# Changing an antibody Fv against a Streptomyces aspartate ammonia-lyase

A proline in a loop between two helices marked the site on this target, an aspartate ammonia-lyase from Streptomyces, possibly just one domain of it. All structures and outcomes here came from prediction, and none was checked by experiment.

Target: MENSIGLVTALNPHIGYTAATDIAKEALATGRGVAELVLEKGLLPAERLQQLLRPEVLAGSGALRS

Starting Fv: VH: EVKLEESGGGLVQPGGSLKLSCAASGFTVDDYNMSWVRQTPDKRLELVAATFYQLNVTYYPDSVKGRFTISRDRAKNTLYLQMSSLKSEDTAMYYCTRARSSTDAFFQYWGQGTLVTVSA VL: DIVMTQSQKFMSTSVGDRVTVTCKASQNIEKFLAWYQQKPGQSPKGLIYSATSRLSGVPDRFIGSGSGTDFTLTISNVQSGDLAEYFCQQLFGIPLTFGAGTKLELK

Here is the predicted structure of the unmutated complex.
Amino acid sequence: MENSIGLVTALNPHIGYTAATDIAKEALATGRGVAELVLEKGLLPAERLQQLLRPEVLAGSGALRS
Amino acid sequence: EVKLEESGGGLVQPGGSLKLSCAASGFTVDDYNMSWVRQTPDKRLELVAATFYQLNVTYYPDSVKGRFTISRDRAKNTLYLQMSSLKSEDTAMYYCTRARSSTDAFFQYWGQGTLVTVSA
Amino acid sequence: DIVMTQSQKFMSTSVGDRVTVTCKASQNIEKFLAWYQQKPGQSPKGLIYSATSRLSGVPDRFIGSGSGTDFTLTISNVQSGDLAEYFCQQLFGIPLTFGAGTKLELK
Repeated sequence: MENSIGLVTALNPHIGYTAATDIAKEALATGRGVAELVLEKGLLPAERLQQLLRPEVLAGSGALRS
Repeated sequence: EVKLEESGGGLVQPGGSLKLSCAASGFTVDDYNMSWVRQTPDKRLELVAATFYQLNVTYYPDSVKGRFTISRDRAKNTLYLQMSSLKSEDTAMYYCTRARSSTDAFFQYWGQGTLVTVSA
Repeated sequence: DIVMTQSQKFMSTSVGDRVTVTCKASQNIEKFLAWYQQKPGQSPKGLIYSATSRLSGVPDRFIGSGSGTDFTLTISNVQSGDLAEYFCQQLFGIPLTFGAGTKLELK
């Protein structure tokens, strides 16, 4: 995963713009990973998050190459 | 057949350290979410470390954060739990677990456990 | 943290009975709930995932139900081998917390 902003873009439809923006700000400020923060805040179950962040799903959205 | 075998438990004084091992067979440790779950003498269960492999996330609850470290050795196909600054409340049976599938966090498979006793 | 409450610590039953073990989550966890069985002297063993899905080898007399906050594990035609402790665990958010357990005992 090379781009935290791309991950946040992929998450917007699932957690909403406000939550995604807050995650992006915290990730940038703290250096913590987006996935870690989503799980910590209880925004998505781990299983669902893993599905959304699979390379083939992200490549289809244009969000990430990993 | 999926098999998990824990070792490394024992009696240790408060403030001490132990490293638990979980030898895995039937699968590759890098391919599944794995965890350590402890059961205290009152039978309560607590997940004390987990790897969410595909998310590249390692999780610890506040009760052990900073004291416990989960790691793995791909060549030996072994999961570890390094425990330091042990307290009496860490006394428990420690189980190594693996998720049901490569994509979920339901920890279906459990080893037989290794006992850690922290006592003066 | 999501608190999982199993309000009954002990339940007494007889072979052939039908018993229902309950588990309540402090917030909506959808169907991200698992049930485990632990027989005396053994490690826990998974029974049910996703609230209702039995693992292979689990008899169909074990029935999980519920979603949201209220979940049950119903055991019909109880056998002596079912006398064990039963734990629920939520798999919705970290920490992935367990209920305190319900021990099923023979009358």

H: and L: mark the binder's heavy and light chains, each numbered sequentially, and unprefixed residues belong to the target. At the start, L:Phe32 and L:Phe92 lay against that proline, Pro45, while L:Glu30 formed a salt bridge with Arg48. H:Phe52, H:Leu55, H:Val57 and L:Ile94 surrounded Leu39, and H:Asn33 hydrogen-bonded to Gln50. Each trial was built on and compared with the current lead, initially this Fv.

## Trial 1: H:Leu55→Pro / H:Thr103→Val / L:Phe32→Met

These changes were predicted to impair binding. H:Leu55 had nestled among Ala35, Leu39, Leu49 and Gln50, the H:Thr103 backbone had bonded to Gln50, and L:Phe32 had covered Pro45. The variant could not be placed reliably, leaving the cause open, though proline has less reach than leucine.

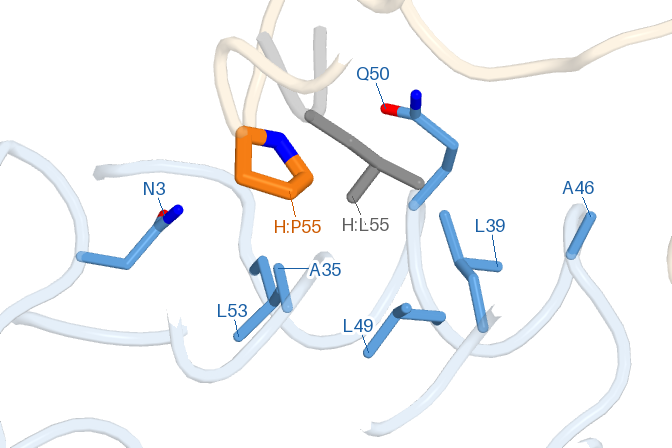
H:Leu55→Pro near Ala35, Leu39, Leu49 and Gln50, with the old side chain gray, the new one orange and target residues blue. Here and below, any dashes link polar atoms that lie close in one sampled model; a bond that most other predictions lack is treated as absent in the text.

## Trial 2: H:Gln54→Tyr / L:Phe92→Val

The calculation disfavored this pair. H:Gln54 had rested on Gln50 and L:Phe92 on Pro45. No dependable complex emerged to show whether the added ring or the removed one mattered.

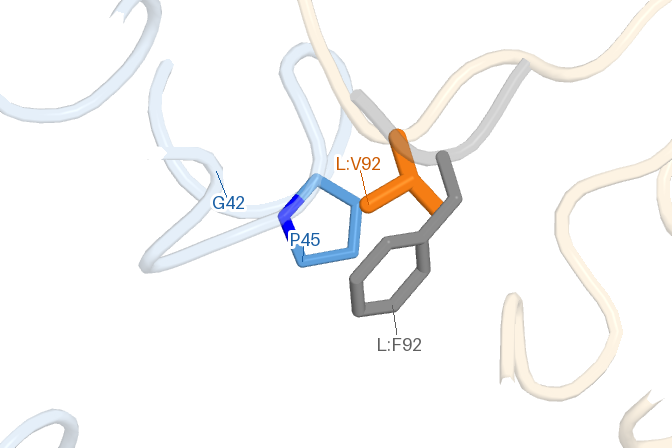
L:Phe92→Val beside Gly42 and Pro45.

## Trial 3: H:Thr103→Asp / L:Phe32→Tyr / L:Gly93→Lys

This set was predicted to improve binding and became the current lead. In CDR-H3, H:Asp103 kept the backbone bond to Gln50 and added a salt bridge with Arg54. L:Tyr32 still covered Pro45, but also touched Glu47 and hydrogen-bonded to Arg48. L:Lys93 reached Gly42, where glycine had made no lasting contact. Adding polar partners while preserving old contacts probably helped, though no single change could be credited.

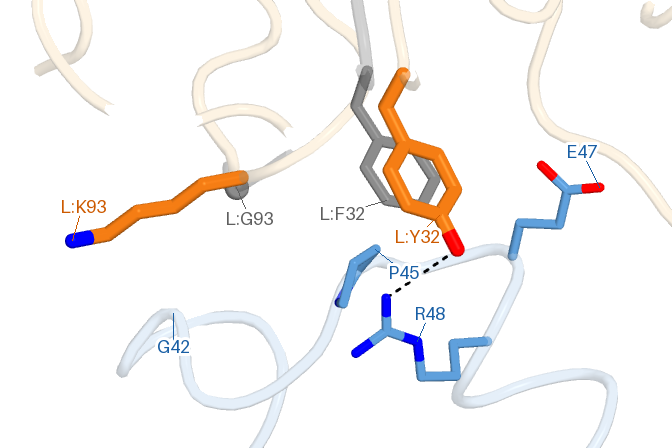
L:Phe32→Tyr / L:Gly93→Lys with Gly42, Pro45, Glu47 and Arg48.

## Trial 4: H:Gln54→Ile / L:Phe92→Ala / L:Ile94→Val

Predicted binding was essentially unchanged, so the current lead stayed. H:Ile54 settled against Gln50 and Arg54, which glutamine had only grazed, and CDR-H3 gained contacts with Arg54. L:Ala92 gave up most of the packing on Pro45, while L:Val94 still met Leu39 and Glu40. Gains and losses may have cancelled.

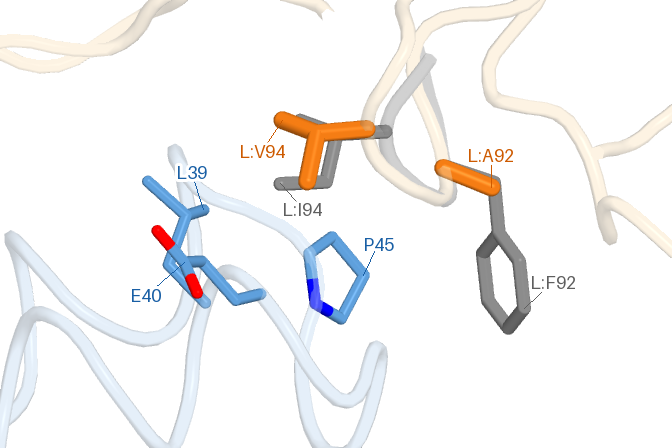
L:Phe92→Ala / L:Ile94→Val with Leu39, Glu40 and Pro45.

## Trial 5: H:Asn56→Pro / L:Tyr32→Thr / L:Phe92→Tyr

The calculation strongly disfavored this combination, which had no trustworthy binding pose. Threonine was probably too short to replace L:Tyr32 across Pro45, Glu47 and Arg48. However, the added hydroxyl near Pro45 could also have hurt, as could proline at H:56, previously without a steady contact.

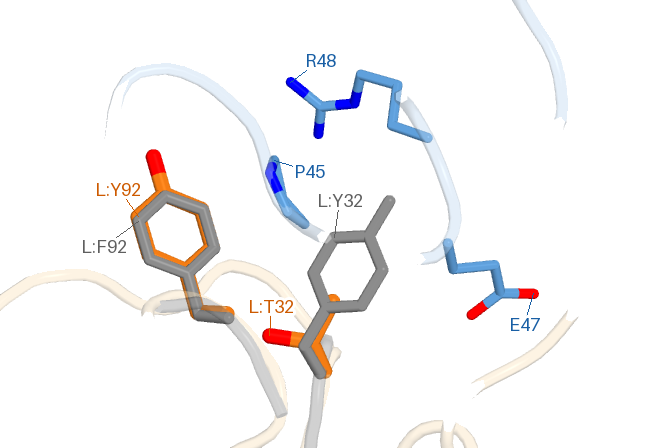
L:Tyr32→Thr / L:Phe92→Tyr overlaid on the earlier pose, near Pro45, Glu47 and Arg48.

## Trial 6: L:Leu91→Tyr / L:Ile94→Val

The calculation was indifferent to this pair, and it was set aside. L:91 traded a glancing contact with Pro45 for one with Glu47. The shorter L:Val94 lost Glu40 but held Leu39, suggesting that Leu39 was the more important partner.

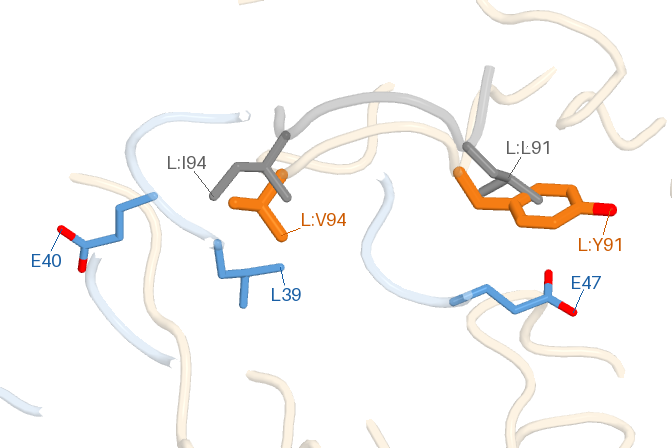
L:Leu91→Tyr / L:Ile94→Val with Leu39, Glu40 and Glu47.

## Trial 7: L:Phe92→Arg / L:Ile94→Trp

These changes were predicted to impair binding severely. They put a positive charge where phenylalanine had met Pro45, and a large ring where isoleucine had met Leu39 and Glu40. Crowding in CDR-L3 was plausible, but no credible structure confirmed it.

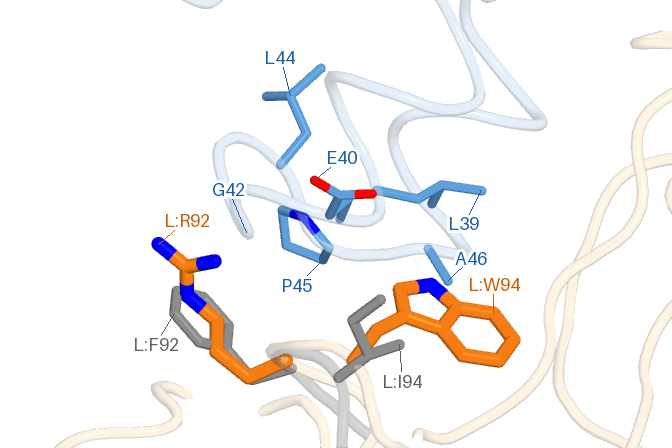
L:Phe92→Arg / L:Ile94→Trp near Leu39, Glu40, Pro45 and Ala46.

## Trial 8: H:Phe52→Ser / L:Phe92→Leu

This pair was heavily disfavored by the calculation, and its placement was uncertain. H:Phe52 had covered Leu39 and Ala46, a nonpolar surface that a small, polar serine would probably leave exposed. The effect of leucine replacing the ring on Pro45 could not be separated.

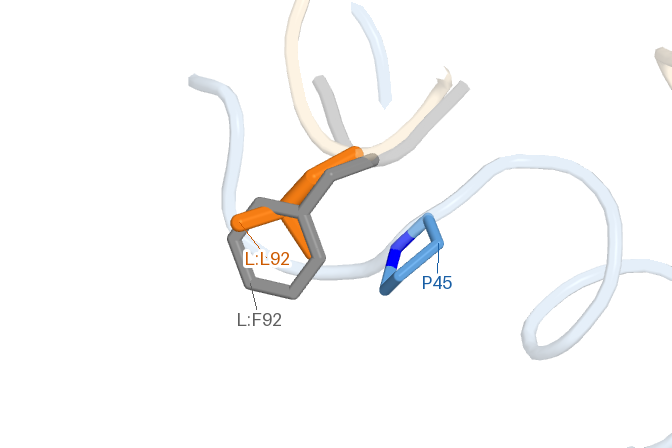
L:Phe92→Leu overlaid on the earlier pose, beside Pro45.

## Trial 9: H:Phe52→Trp / H:Leu55→Gly / L:Ile94→Met

The three changes were predicted to impair binding greatly. All three original residues had touched Leu39, and glycine removed a side chain that also reached Ala35, Leu49, Gln50 and Leu53. Disruption of this hydrophobic cluster was a likely cause, although the model found no convincing pose.

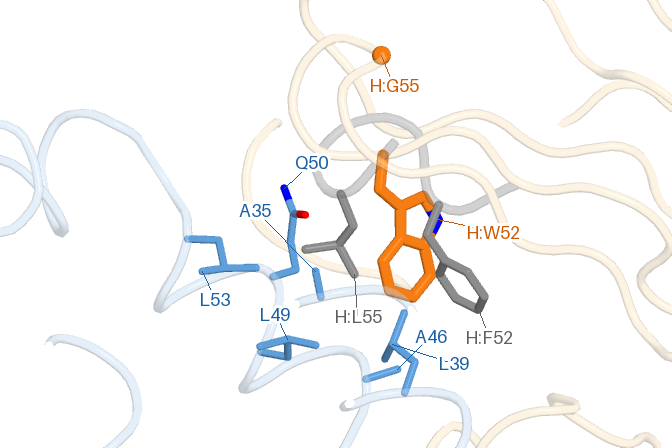
H:Phe52→Trp / H:Leu55→Gly near Ala35, Leu39, Ala46, Leu49 and Leu53.

## Trial 10: L:Tyr32→Leu / L:Phe92→Val / L:Lys93→Glu

The calculation came down firmly against this set. Both rings on Pro45 were removed, along with the hydroxyl available to Arg48, and the charge beside Gly42 was reversed. Without a reliable complex, these effects could not be disentangled.

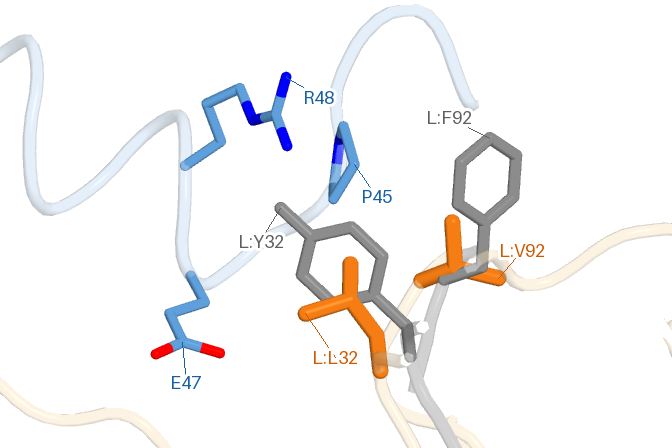
L:Tyr32→Leu / L:Phe92→Val near Pro45, Glu47 and Arg48.

## Trial 11: H:Leu55→Phe / H:Asp104→Ser / L:Tyr32→Leu

This variant was also strongly disfavored and could not be positioned with confidence. H:Asp104 had only skimmed Glu47 and Gln50, so suspicion fell on the other changes. Phenylalanine may have fitted poorly in the hollow that held H:Leu55, and leucine could not supply the hydrogen bond from L:Tyr32 to Arg48.

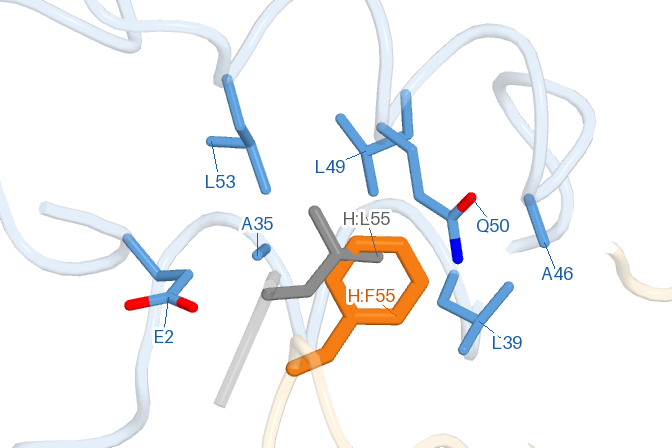
H:Leu55→Phe among Ala35, Leu39, Leu49, Gln50 and Leu53.

## Trial 12: H:Gln54→Ile / L:Ile94→Val / L:Leu96→Phe

Favored by the calculation, this variant became the current lead. H:Ile54 again lay against Gln50 and Arg54, and L:Val94 held Leu39. L:Phe96 reached Ala46, which leucine had not steadily touched. H:Phe52 let go of Ala46, while L:Phe92 gained a backbone-to-backbone hydrogen bond with it. The first two changes had appeared in neutral trial 4, which pointed toward the new ring, although that trial had also altered L:92.

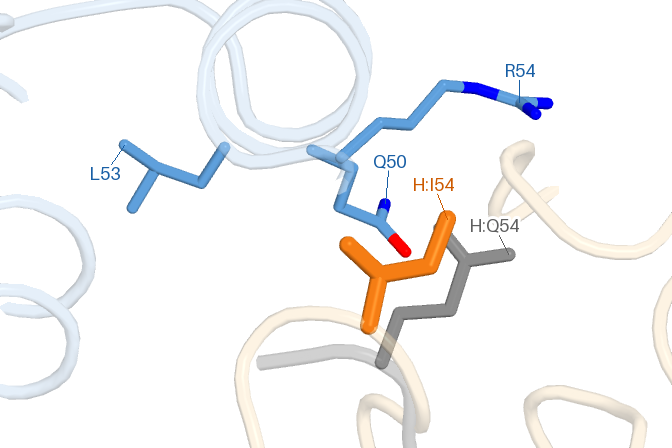
H:Gln54→Ile with Gln50, Leu53 and Arg54.

## Trial 13: L:Leu91→Tyr / L:Phe92→Ala

This pair was predicted to improve binding and was carried forward. L:Ala92 lost the packing on Pro45 but kept the backbone bond to Ala46, and L:Tyr91 newly brushed Ala46 and Glu47. H:Ala105 gained packing and a backbone bond with Glu47, and L:Lys93 bonded to the Gly42 backbone. Both changes had featured in neutral trials, so their benefit may have depended on each other or on the reshaped surroundings.

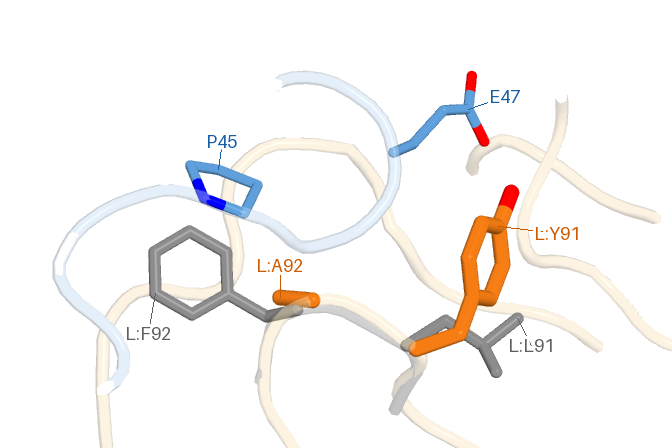
L:Leu91→Tyr / L:Phe92→Ala with Pro45 and Glu47.

## Trial 14: H:Ser102→Asp / H:Asp104→Ser

Predicted binding held about level, and the pair was not kept. H:Ser104 hydrogen-bonded to Glu47, which aspartate had only skimmed. Yet H:Asp102, at a previously unengaged position, merely grazed Arg54, and H:Asp103 lost its salt bridge there, perhaps offsetting the gain.

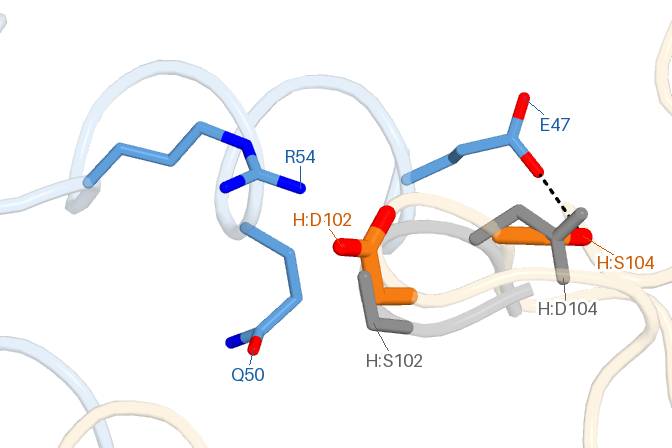
H:Ser102→Asp / H:Asp104→Ser with Glu47, Gln50 and Arg54.

## Trial 15: H:Asp104→Tyr / H:Ala105→Ser / L:Glu30→Leu

A large impairment of binding was predicted, with no dependable pose. A bulky tyrosine and a polar serine may have disturbed the fit of H:Ala105 against Glu47. L:Glu30 had only brushed Pro45 in the current lead, but leucine ruled out the salt bridge it had once made with Arg48.

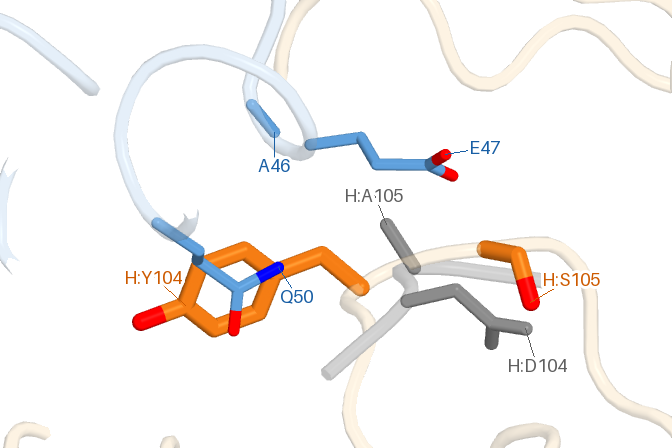
H:Asp104→Tyr / H:Ala105→Ser overlaid on the earlier pose, near Ala46, Glu47 and Gln50.

## Trial 16: H:Tyr53→Pro / H:Ser102→Asp

The calculation favored this pair, making it the current lead. This time H:Asp102 formed a salt bridge with Arg54, and H:Asp103 added packing against Gln51 and Arg54, although H:Ala105 lost Glu47. Neither residue at H:53 touched the target steadily, so any effect of proline was probably through loop shape. Since H:Asp102 had brought no net gain in trial 14, its value seemed to depend on context.

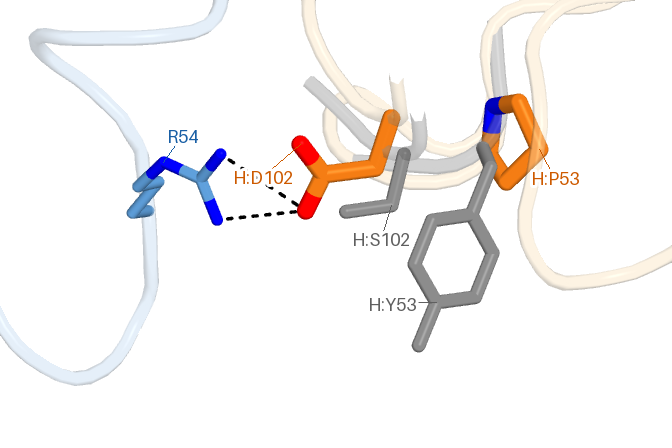
H:Tyr53→Pro / H:Ser102→Asp with Arg54.

## Trial 17: L:Glu30→Tyr / L:Ala92→Ile

These changes were predicted to impair binding and were dropped. L:Glu30 had regained its salt bridge with Arg48 in the current lead, whereas tyrosine found no stable partner. L:Ile92 kept the backbone bond to Ala46 and added packing on Pro45, so the lost charge pair was the likelier cause.

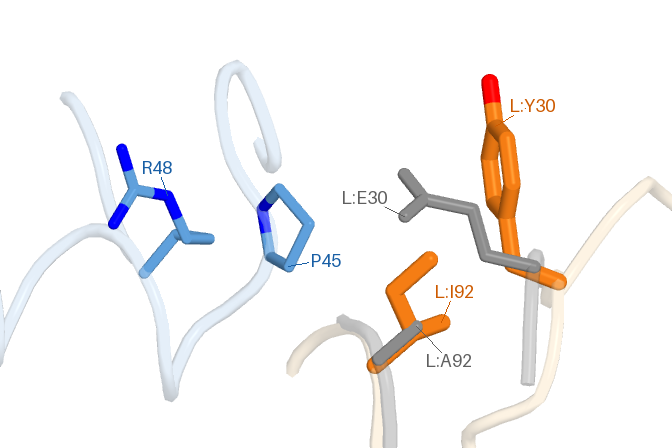
L:Glu30→Tyr / L:Ala92→Ile with Pro45 and Arg48.

## The final design

The best design came from trial 16 and carried the changes of trials 3, 12, 13 and 16. It was favored over the start by a wide margin, with a confidently modelled interface.

Final Fv: VH: EVKLEESGGGLVQPGGSLKLSCAASGFTVDDYNMSWVRQTPDKRLELVAATFPILNVTYYPDSVKGRFTISRDRAKNTLYLQMSSLKSEDTAMYYCTRARSDDDAFFQYWGQGTLVTVSA VL: DIVMTQSQKFMSTSVGDRVTVTCKASQNIEKYLAWYQQKPGQSPKGLIYSATSRLSGVPDRFIGSGSGTDFTLTISNVQSGDLAEYFCQQYAKVPFTFGAGTKLELK

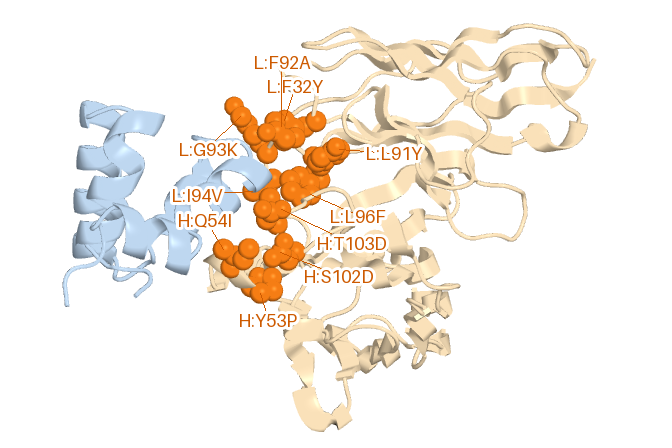
The final complex, with the target pale blue, the binder pale orange and side chains that differ from the start as orange spheres.

## What this target wants from a binder

The predictions favored nonpolar cover for the helical face: H:Phe52 and L:Val94 on Leu39, H:Val57 on Ala35, H:Leu55 among Ala35, Leu49 and Leu53, and H:Ile54 along Gln50 and Arg54. Around Pro45 and Ala46, they favored rings at L:32 and L:96, with alanine sufficient at L:92, where the backbone bonded to Ala46.

The preferred polar arrangement put acids against both arginines, with L:Glu30 at Arg48 and H:Asp102 and H:Asp103 at Arg54. Gln50 took hydrogen bonds from H:Asn33 and the H:103 backbone, and Gly42 took one from L:Lys93. H:Asp104 remained close to the like-charged Glu47, a possible weak point.

Although changes were always tried in groups, the predictions argued against replacing H:Phe52 or H:Leu55, losing the ring at L:32, removing the acid at L:30, or putting large rings at L:94 or H:104.